Side-chain changes in a minibinder against a Rap1a immunity domain protein

The target is a Rap1a immunity protein domain-containing protein from Pseudomonadota: MLLIISLLGFSIASHAGWTTSKIDKILFYESGNLIYIYPVGGVNNPPSCHGTNGDYISYRMSRPMAKEYLSALMAAMFAKKTVTFRTEGDCIDQSVSDTLKYFTVNAE

The starting design is an 86-residue minibinder: MKRLSIKQILEIVDIALDNGLNALVEFDGELNRVDIFVSNDSDEEKAKDWVLLSVTPEKVSIELSKSKKAKKVAKEVKEVIKDVLQ

The predicted pose of the binder on its target:
Amino acid sequence: MLLIISLLGFSIASHAGWTTSKIDKILFYESGNLIYIYPVGGVNNPPSCHGTNGDYISYRMSRPMAKEYLSALMAAMFAKKTVTFRTEGDCIDQSVSDTLKYFTVNAE
Amino acid sequence: MKRLSIKQILEIVDIALDNGLNALVEFDGELNRVDIFVSNDSDEEKAKDWVLLSVTPEKVSIELSKSKKAKKVAKEVKEVIKDVLQ
Repeated sequence: MLLIISLLGFSIASHAGWTTSKIDKILFYESGNLIYIYPVGGVNNPPSCHGTNGDYISYRMSRPMAKEYLSALMAAMFAKKTVTFRTEGDCIDQSVSDTLKYFTVNAE
Repeated sequence: MKRLSIKQILEIVDIALDNGLNALVEFDGELNRVDIFVSNDSDEEKAKDWVLLSVTPEKVSIELSKSKKAKKVAKEVKEVIKDVLQ
């Protein structure tokens, strides 16, 4: 009986994040080997590990396809397109920010 | 019409990273202004080595701190964007 209650009490809802917005700015953070993508209006429903400055999504510069992602995100920012960001819901690449999983550049 | 290509912007980012500096790229859609802030600290008030490139359809401006590194970076940036400086 006690074990069942304890299991229910420790169920953690970890879920991937979704943010849809235009891109405000992109920071290339050299010493951290990180790229910060700042969605207009900040990150939607960030995970608890996401810091108090949770207004960006991050990924490592060394990530496969990092330059290809950057080309697409840069183009979306300049074309004023909305981007739907799917995030891991976990702070993998930087311990204080949600990690980019993938994204969609919307036609509008 | 003065405009940076994405290739030029990424080349400027590469210059920053190769010199151990951060690059912040920002686009103002109302003014069609691209700002690229290359610096040792993304907080402008703390930065000691910095170069600010601003490009609008009408104007290109480059501002920099008085450091040797900033002068080196600004020179390399000017070479990348020489077509829009004309």

The site on the target combines a strand, Asp24 to Tyr29, with a largely hydrophobic helix face that includes Leu70, Met74, Met77 and Phe78. The binder's first strand pairs with the target strand through backbone hydrogen bonds, while its first helix lies against the target helix and reaches across to target Phe28.

All structures and binding outcomes here come from computation, not experiment. Each variant is compared with the reference, the best design so far, beginning with the starting design. Changes are always made in the binder.

The first variant carries Phe27→Lys in the first strand, and computed binding goes up. Phenylalanine lies against target Met77, Phe78 and Lys80, whereas lysine keeps only Phe78, which binder Val25 now touches too. Lysine may suit this spot because its carbon chain can rest on the ring while its charged tip stays in water. This variant becomes the reference.

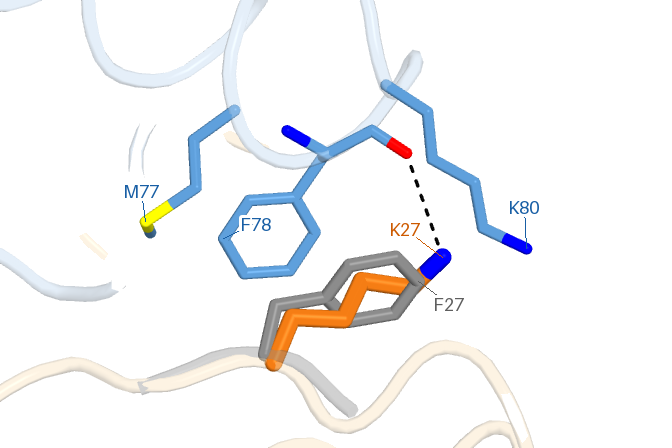
Phe27→Lys beside target Met77, Phe78 and Lys80, with the old side chain gray, the new one orange and target residues blue. These views use one predicted model apiece and draw its polar contacts as dashes; the text counts only contacts that most of the models share.

Leu17→Glu, in the first helix, is predicted to weaken binding greatly. Leucine rests against target Glu30 and Met61, but glutamate meets only target Ser31. The change probably costs hydrophobic contact with the methionine while bringing a negative charge near an acidic residue. Leu17 stays.

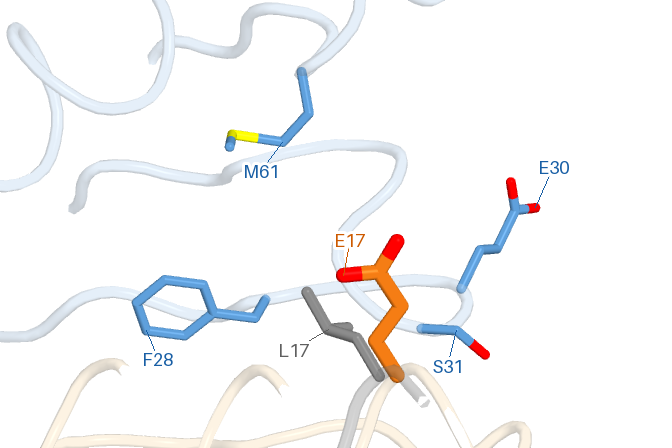
Leu17→Glu with target Phe28, Glu30, Ser31 and Met61.

With Asn22→Met in the first strand, the design is far inferior by the score. Asparagine sits against target Tyr29 and hydrogen-bonds to the backbone of target Glu30. Methionine's side chain cannot make that bond, a plausible cause of the decline, though the variant's placement is too uncertain for its contacts to be read.

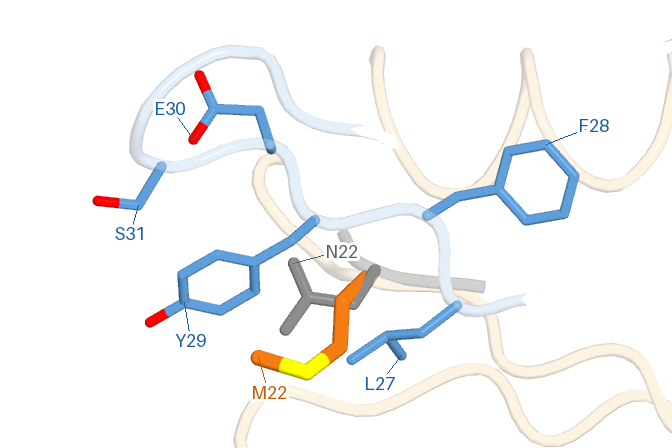
Asn22→Met with the target segment from Leu27 to Ser31.

The predicted effect of Lys27→Met is negative. Both side chains touch target Phe78, but binder Leu10 loses contact with target Leu70. Since lysine outranks both phenylalanine and methionine, this position may prefer a polar tip, something the local contacts alone do not show. The binder keeps Lys27.

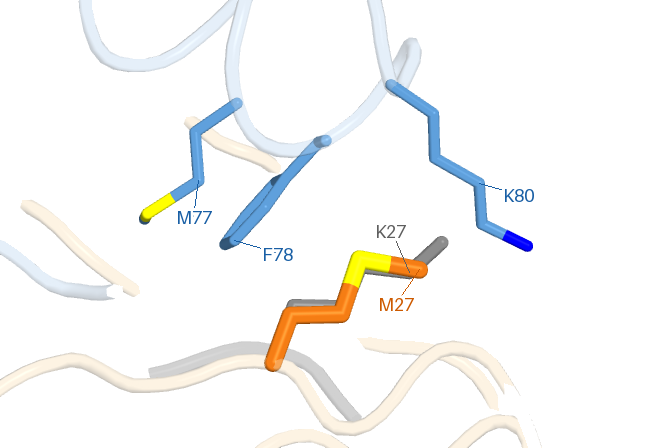
Lys27→Met near target Met77, Phe78 and Lys80.

Asn22→Tyr makes the design much less likely to bind, by the model. An aromatic ring could in principle stack on target Tyr29, yet no reliable bound arrangement emerges. Tyrosine, like methionine, is larger than asparagine, which suggests that a short polar group is needed to meet the backbone of target Glu30.

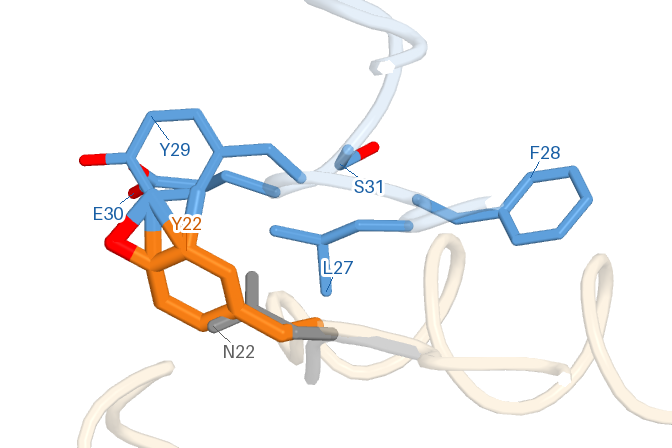
Asn22→Tyr alongside target Leu27 through Ser31.

Ile9→Val, in the first helix, is predicted to strengthen binding. Valine is one carbon smaller and still reaches target Met74 and Phe78. Meanwhile, binder Val25 gains target Met77 and gives up target Phe28. The smaller side chain may let the binder settle more comfortably against the target helix. Val9 joins Lys27 in the reference.

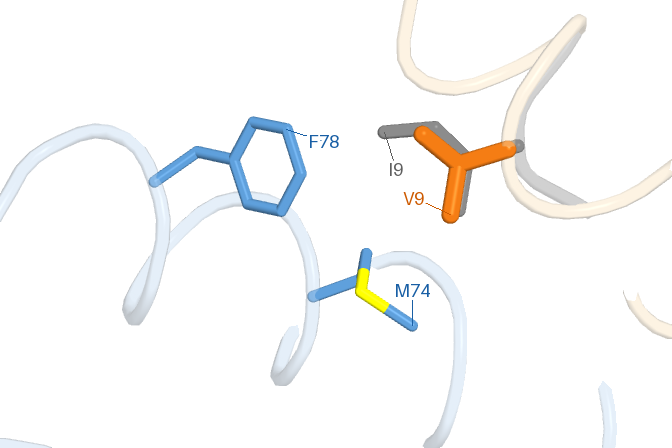
Ile9→Val against target Met74 and Phe78.

The next variant pairs Val25→Ala in the first strand with Ser42→Tyr in a loop, and computed binding goes down sharply. Alanine keeps the backbone hydrogen bond to target Ile26 and the contact with target Met74, but no longer reaches target Met77 or Phe78. Tyrosine retains serine's contact with target Leu27 and adds target Tyr29. The lost hydrophobic packing is a likely cause, although the two changes cannot be judged separately. Neither is kept.

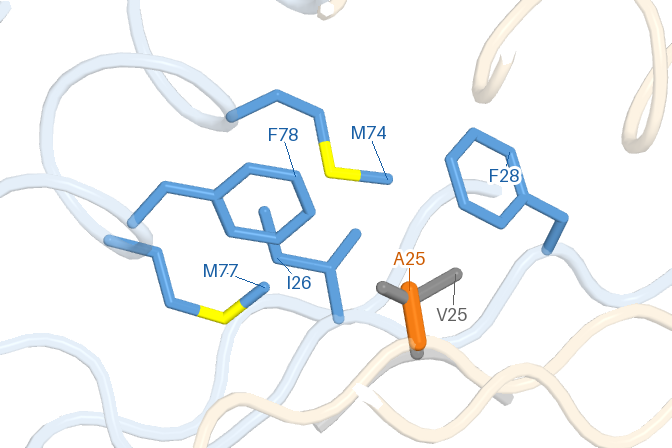
Val25→Ala among target Ile26, Phe28, Met74, Met77 and Phe78.

A variant with Val13→Ala in the first helix is superior by the score. Alanine still touches target Phe28, and binder Leu10, Leu17 and Val25 now reach that ring as well, while binder Ser42 slips away from target Leu27. Removing bulk at one position apparently lets its neighbours close in. Ala13 is carried forward.

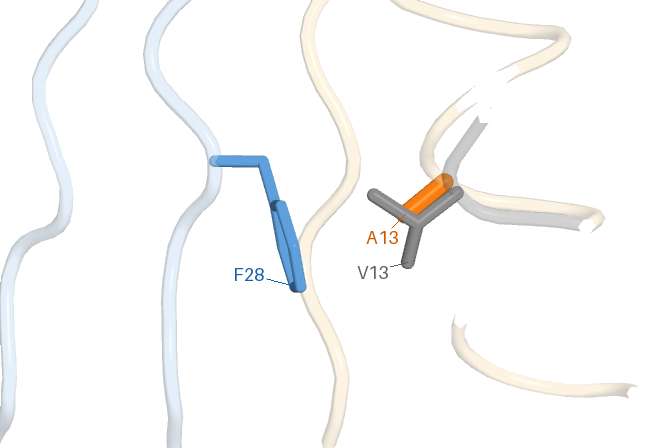
Val13→Ala facing target Phe28.

Val9→Ile restores the starting residue, and the predicted effect is negative. Position 9 contacts target Met74 and Phe78 either way, but binder Leu10 loses target Ser71 and binder Val25 loses target Met77. The extra carbon seems to hold these neighbours away. Valine is thus preferred whether position 13 holds valine or alanine.

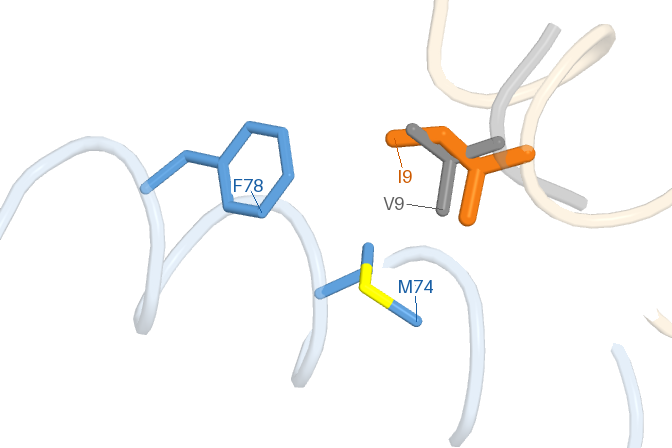
Val9→Ile with target Met74 and Phe78.

With Val9→Phe, computed binding goes down. The ring keeps valine's partners, target Met74 and Phe78, while the surroundings rearrange. Binder Ile6 gains target Ser71, binder Leu10 trades that serine for target Met74, and binder Asp14 forms a salt bridge with target Lys67. Binder Val25, however, loses target Met74. As with isoleucine, added bulk may disturb the fit of the strand, and the new contacts do not compensate. Val9 remains.

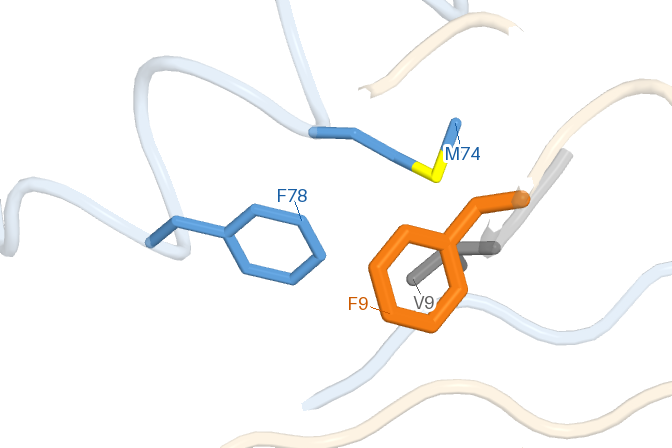
Val9→Phe next to target Met74 and Phe78.

Val25→Arg leaves the design far less likely to bind, by the model. Valine nestles among target Phe28, Met74, Met77 and Phe78, with its backbone bonded to target Ile26. With arginine, the binder cannot be placed reliably. A long, charged side chain presumably finds neither room nor water in this hydrophobic hollow.

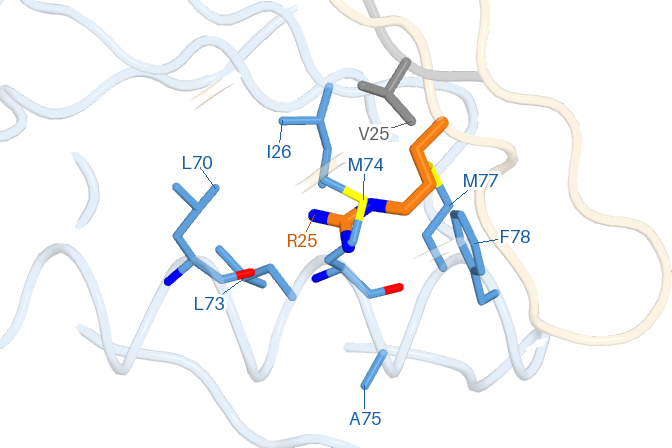
Val25→Arg laid onto the reference's pose, with target residues including Ile26, Met74, Met77 and Phe78.

For Ala13→Gln, the predicted effect is strongly negative. Alanine sits against target Phe28, whereas glutamine only grazes target Phe28, Leu70 and Met74. Binder Ser42 regains target Leu27, evidently without making up the difference. Together with alanine's advantage over valine, this points to a tight, nonpolar space that suits a single methyl group.

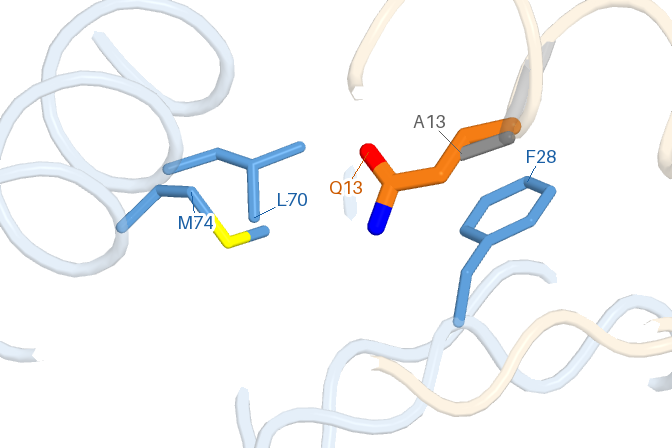
Ala13→Gln near target Phe28, Leu70 and Met74.

Together, Ala23→Ser in the first strand and Val34→Ala in the second are predicted to weaken binding severely. In the reference, Ala23 both touches target Phe28 and shares a backbone hydrogen bond with it, while Val34 meets target Phe78. The variant has no dependable position on the target. Serine's hydroxyl may be ill suited to the space beside the ring, but either change could contribute. Both are discarded.

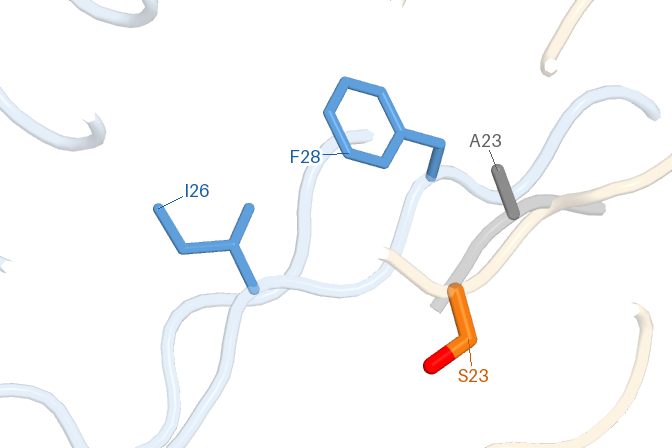
Ala23→Ser with target Ile26 and Phe28.

The variant with Leu24→Ser, in the first strand, is inferior by the score. Leucine lies across target Lys25 and Leu27, while serine makes only faint contact with target Ile26 and Leu27. Binder Val25 also loses target Phe28. Paired strands draw stability from side-chain packing as well as backbone bonds, and serine is probably too small and polar to supply it.

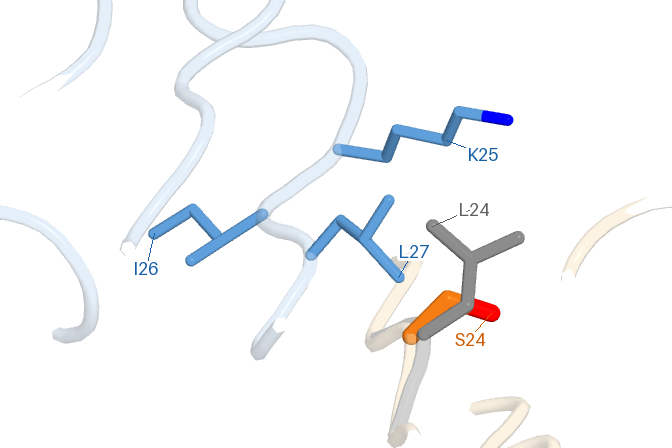
Leu24→Ser opposite target Lys25, Ile26 and Leu27.

Leu4→Tyr, in the loop before the first helix, is predicted to weaken binding. Leucine just brushes target Phe78, and tyrosine has no consistent partner on the target. So small a difference in contact does little to explain the result. Leu4 is retained.

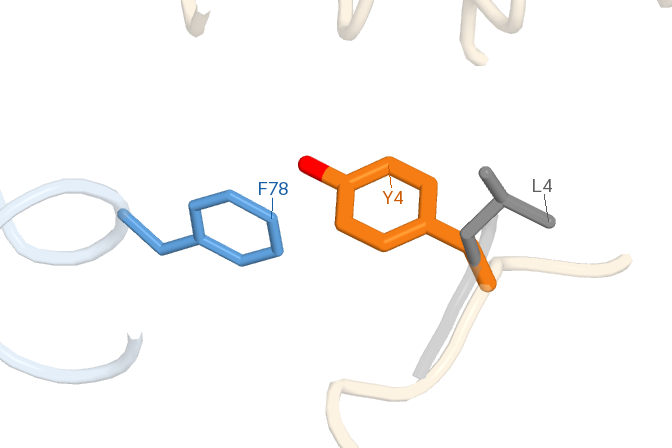
Leu4→Tyr with target Phe78.

Combining Val34→Ala with Ser42→Pro makes the design more likely to bind, by the model. Alanine keeps valine's contact with target Phe78, and proline rests on target Leu27, which serine only skims in the reference. Binder Lys27 loses a hydrogen bond to the backbone of target Phe78. Proline may stiffen the loop and alanine may ease crowding, but neither is tested alone. That Ala34 is tolerated here makes Ser23 the likelier cause of the earlier pair's decline. Ala34 and Pro42 enter the reference.

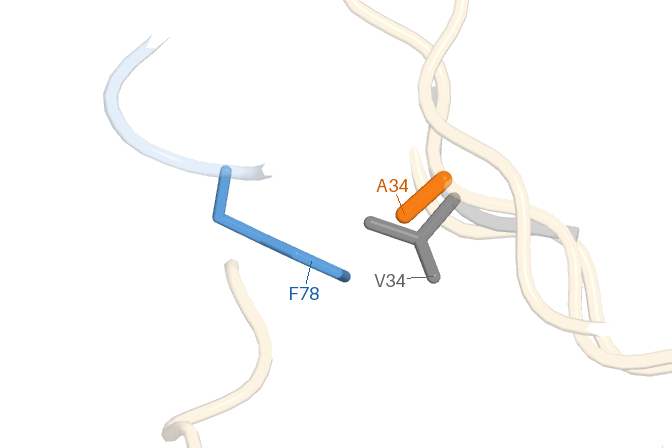
Val34→Ala beside target Phe78.

Leu21→Tyr, in the loop before the first strand, leaves computed binding essentially unchanged. Either side chain makes only glancing contact with target Glu30, so the position probably lies too near the rim to matter much. The reference keeps Leu21.

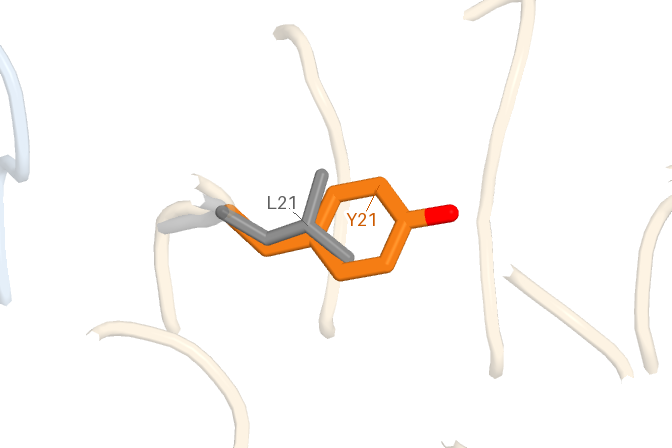
Leu21→Tyr, with no target residue near enough to be drawn.

A variant carrying Glu26→Ile in the first strand and Asn32→Glu in the second is far inferior by the score. Glu26 lies against target Lys25 and close to the like charge of target Asp24, while Asn32 has no lasting target contact. Removing a possible repulsion might seem helpful, yet the variant yields no trustworthy complex. Glu26 may benefit from the neighbouring lysine, or Glu32 may unsettle the binder, but the contacts cannot decide between these explanations. Neither change is kept.

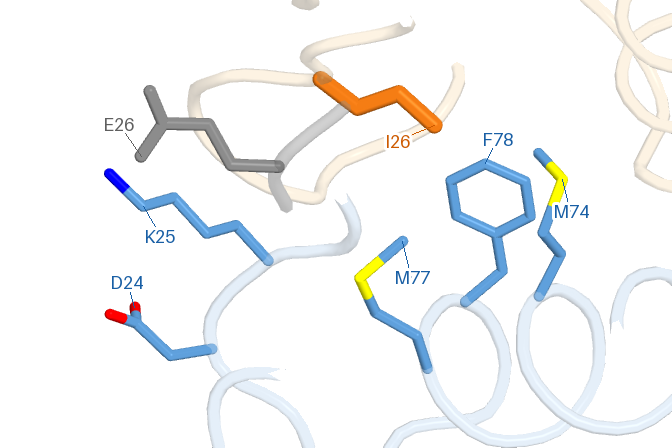
Glu26→Ile with target Asp24, Lys25, Met74, Met77 and Phe78.

The best design overall carries Ile9→Val, Val13→Ala, Phe27→Lys, Val34→Ala and Ser42→Pro. It is far superior to the starting design by the score, and its interface is predicted with confidence.

Its sequence is: MKRLSIKQVLEIADIALDNGLNALVEKDGELNRADIFVSNDPDEEKAKDWVLLSVTPEKVSIELSKSKKAKKVAKEVKEVIKDVLQ

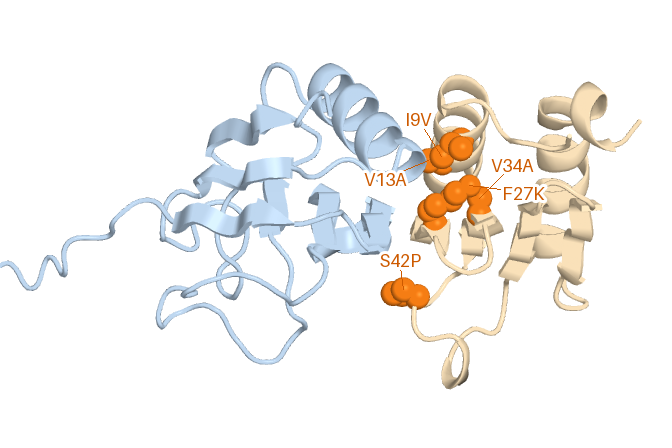
The final complex, with the target pale blue, the binder pale orange and the side chains that differ from the start as orange spheres.

For this target, the predictions favor a paired strand supported by compact hydrophobic side chains. Binder Ala23 and Val25 supply the backbone hydrogen bonds to target Phe28 and Ile26, and Val25 also fills the hollow formed by target Met74, Met77 and Phe78. Along that binder strand, position 22 does best with a short polar side chain that can bond to the backbone of target Glu30, position 24 with a hydrophobic one spanning target Lys25 and Leu27, and position 27 with lysine in preference to a purely nonpolar residue.

In the binder's helix, the predictions favor small nonpolar residues, Val9 against target Met74 and Phe78 and Ala13 against target Phe28, along with a hydrophobic Leu17 reaching target Met61. Binder Ile6 and Leu10 also contact the target helix, though no alternatives are tested. Binder Ala34 and Pro42 are favored as a pair.

The changes to avoid, by the model, are extra bulk at binder positions 9, 13 and 22, an acid at 17, a long charged side chain at 25 and a small polar one at 24. Ser23, Ala25 and Ile26 also call for caution, although each appears only alongside a second change.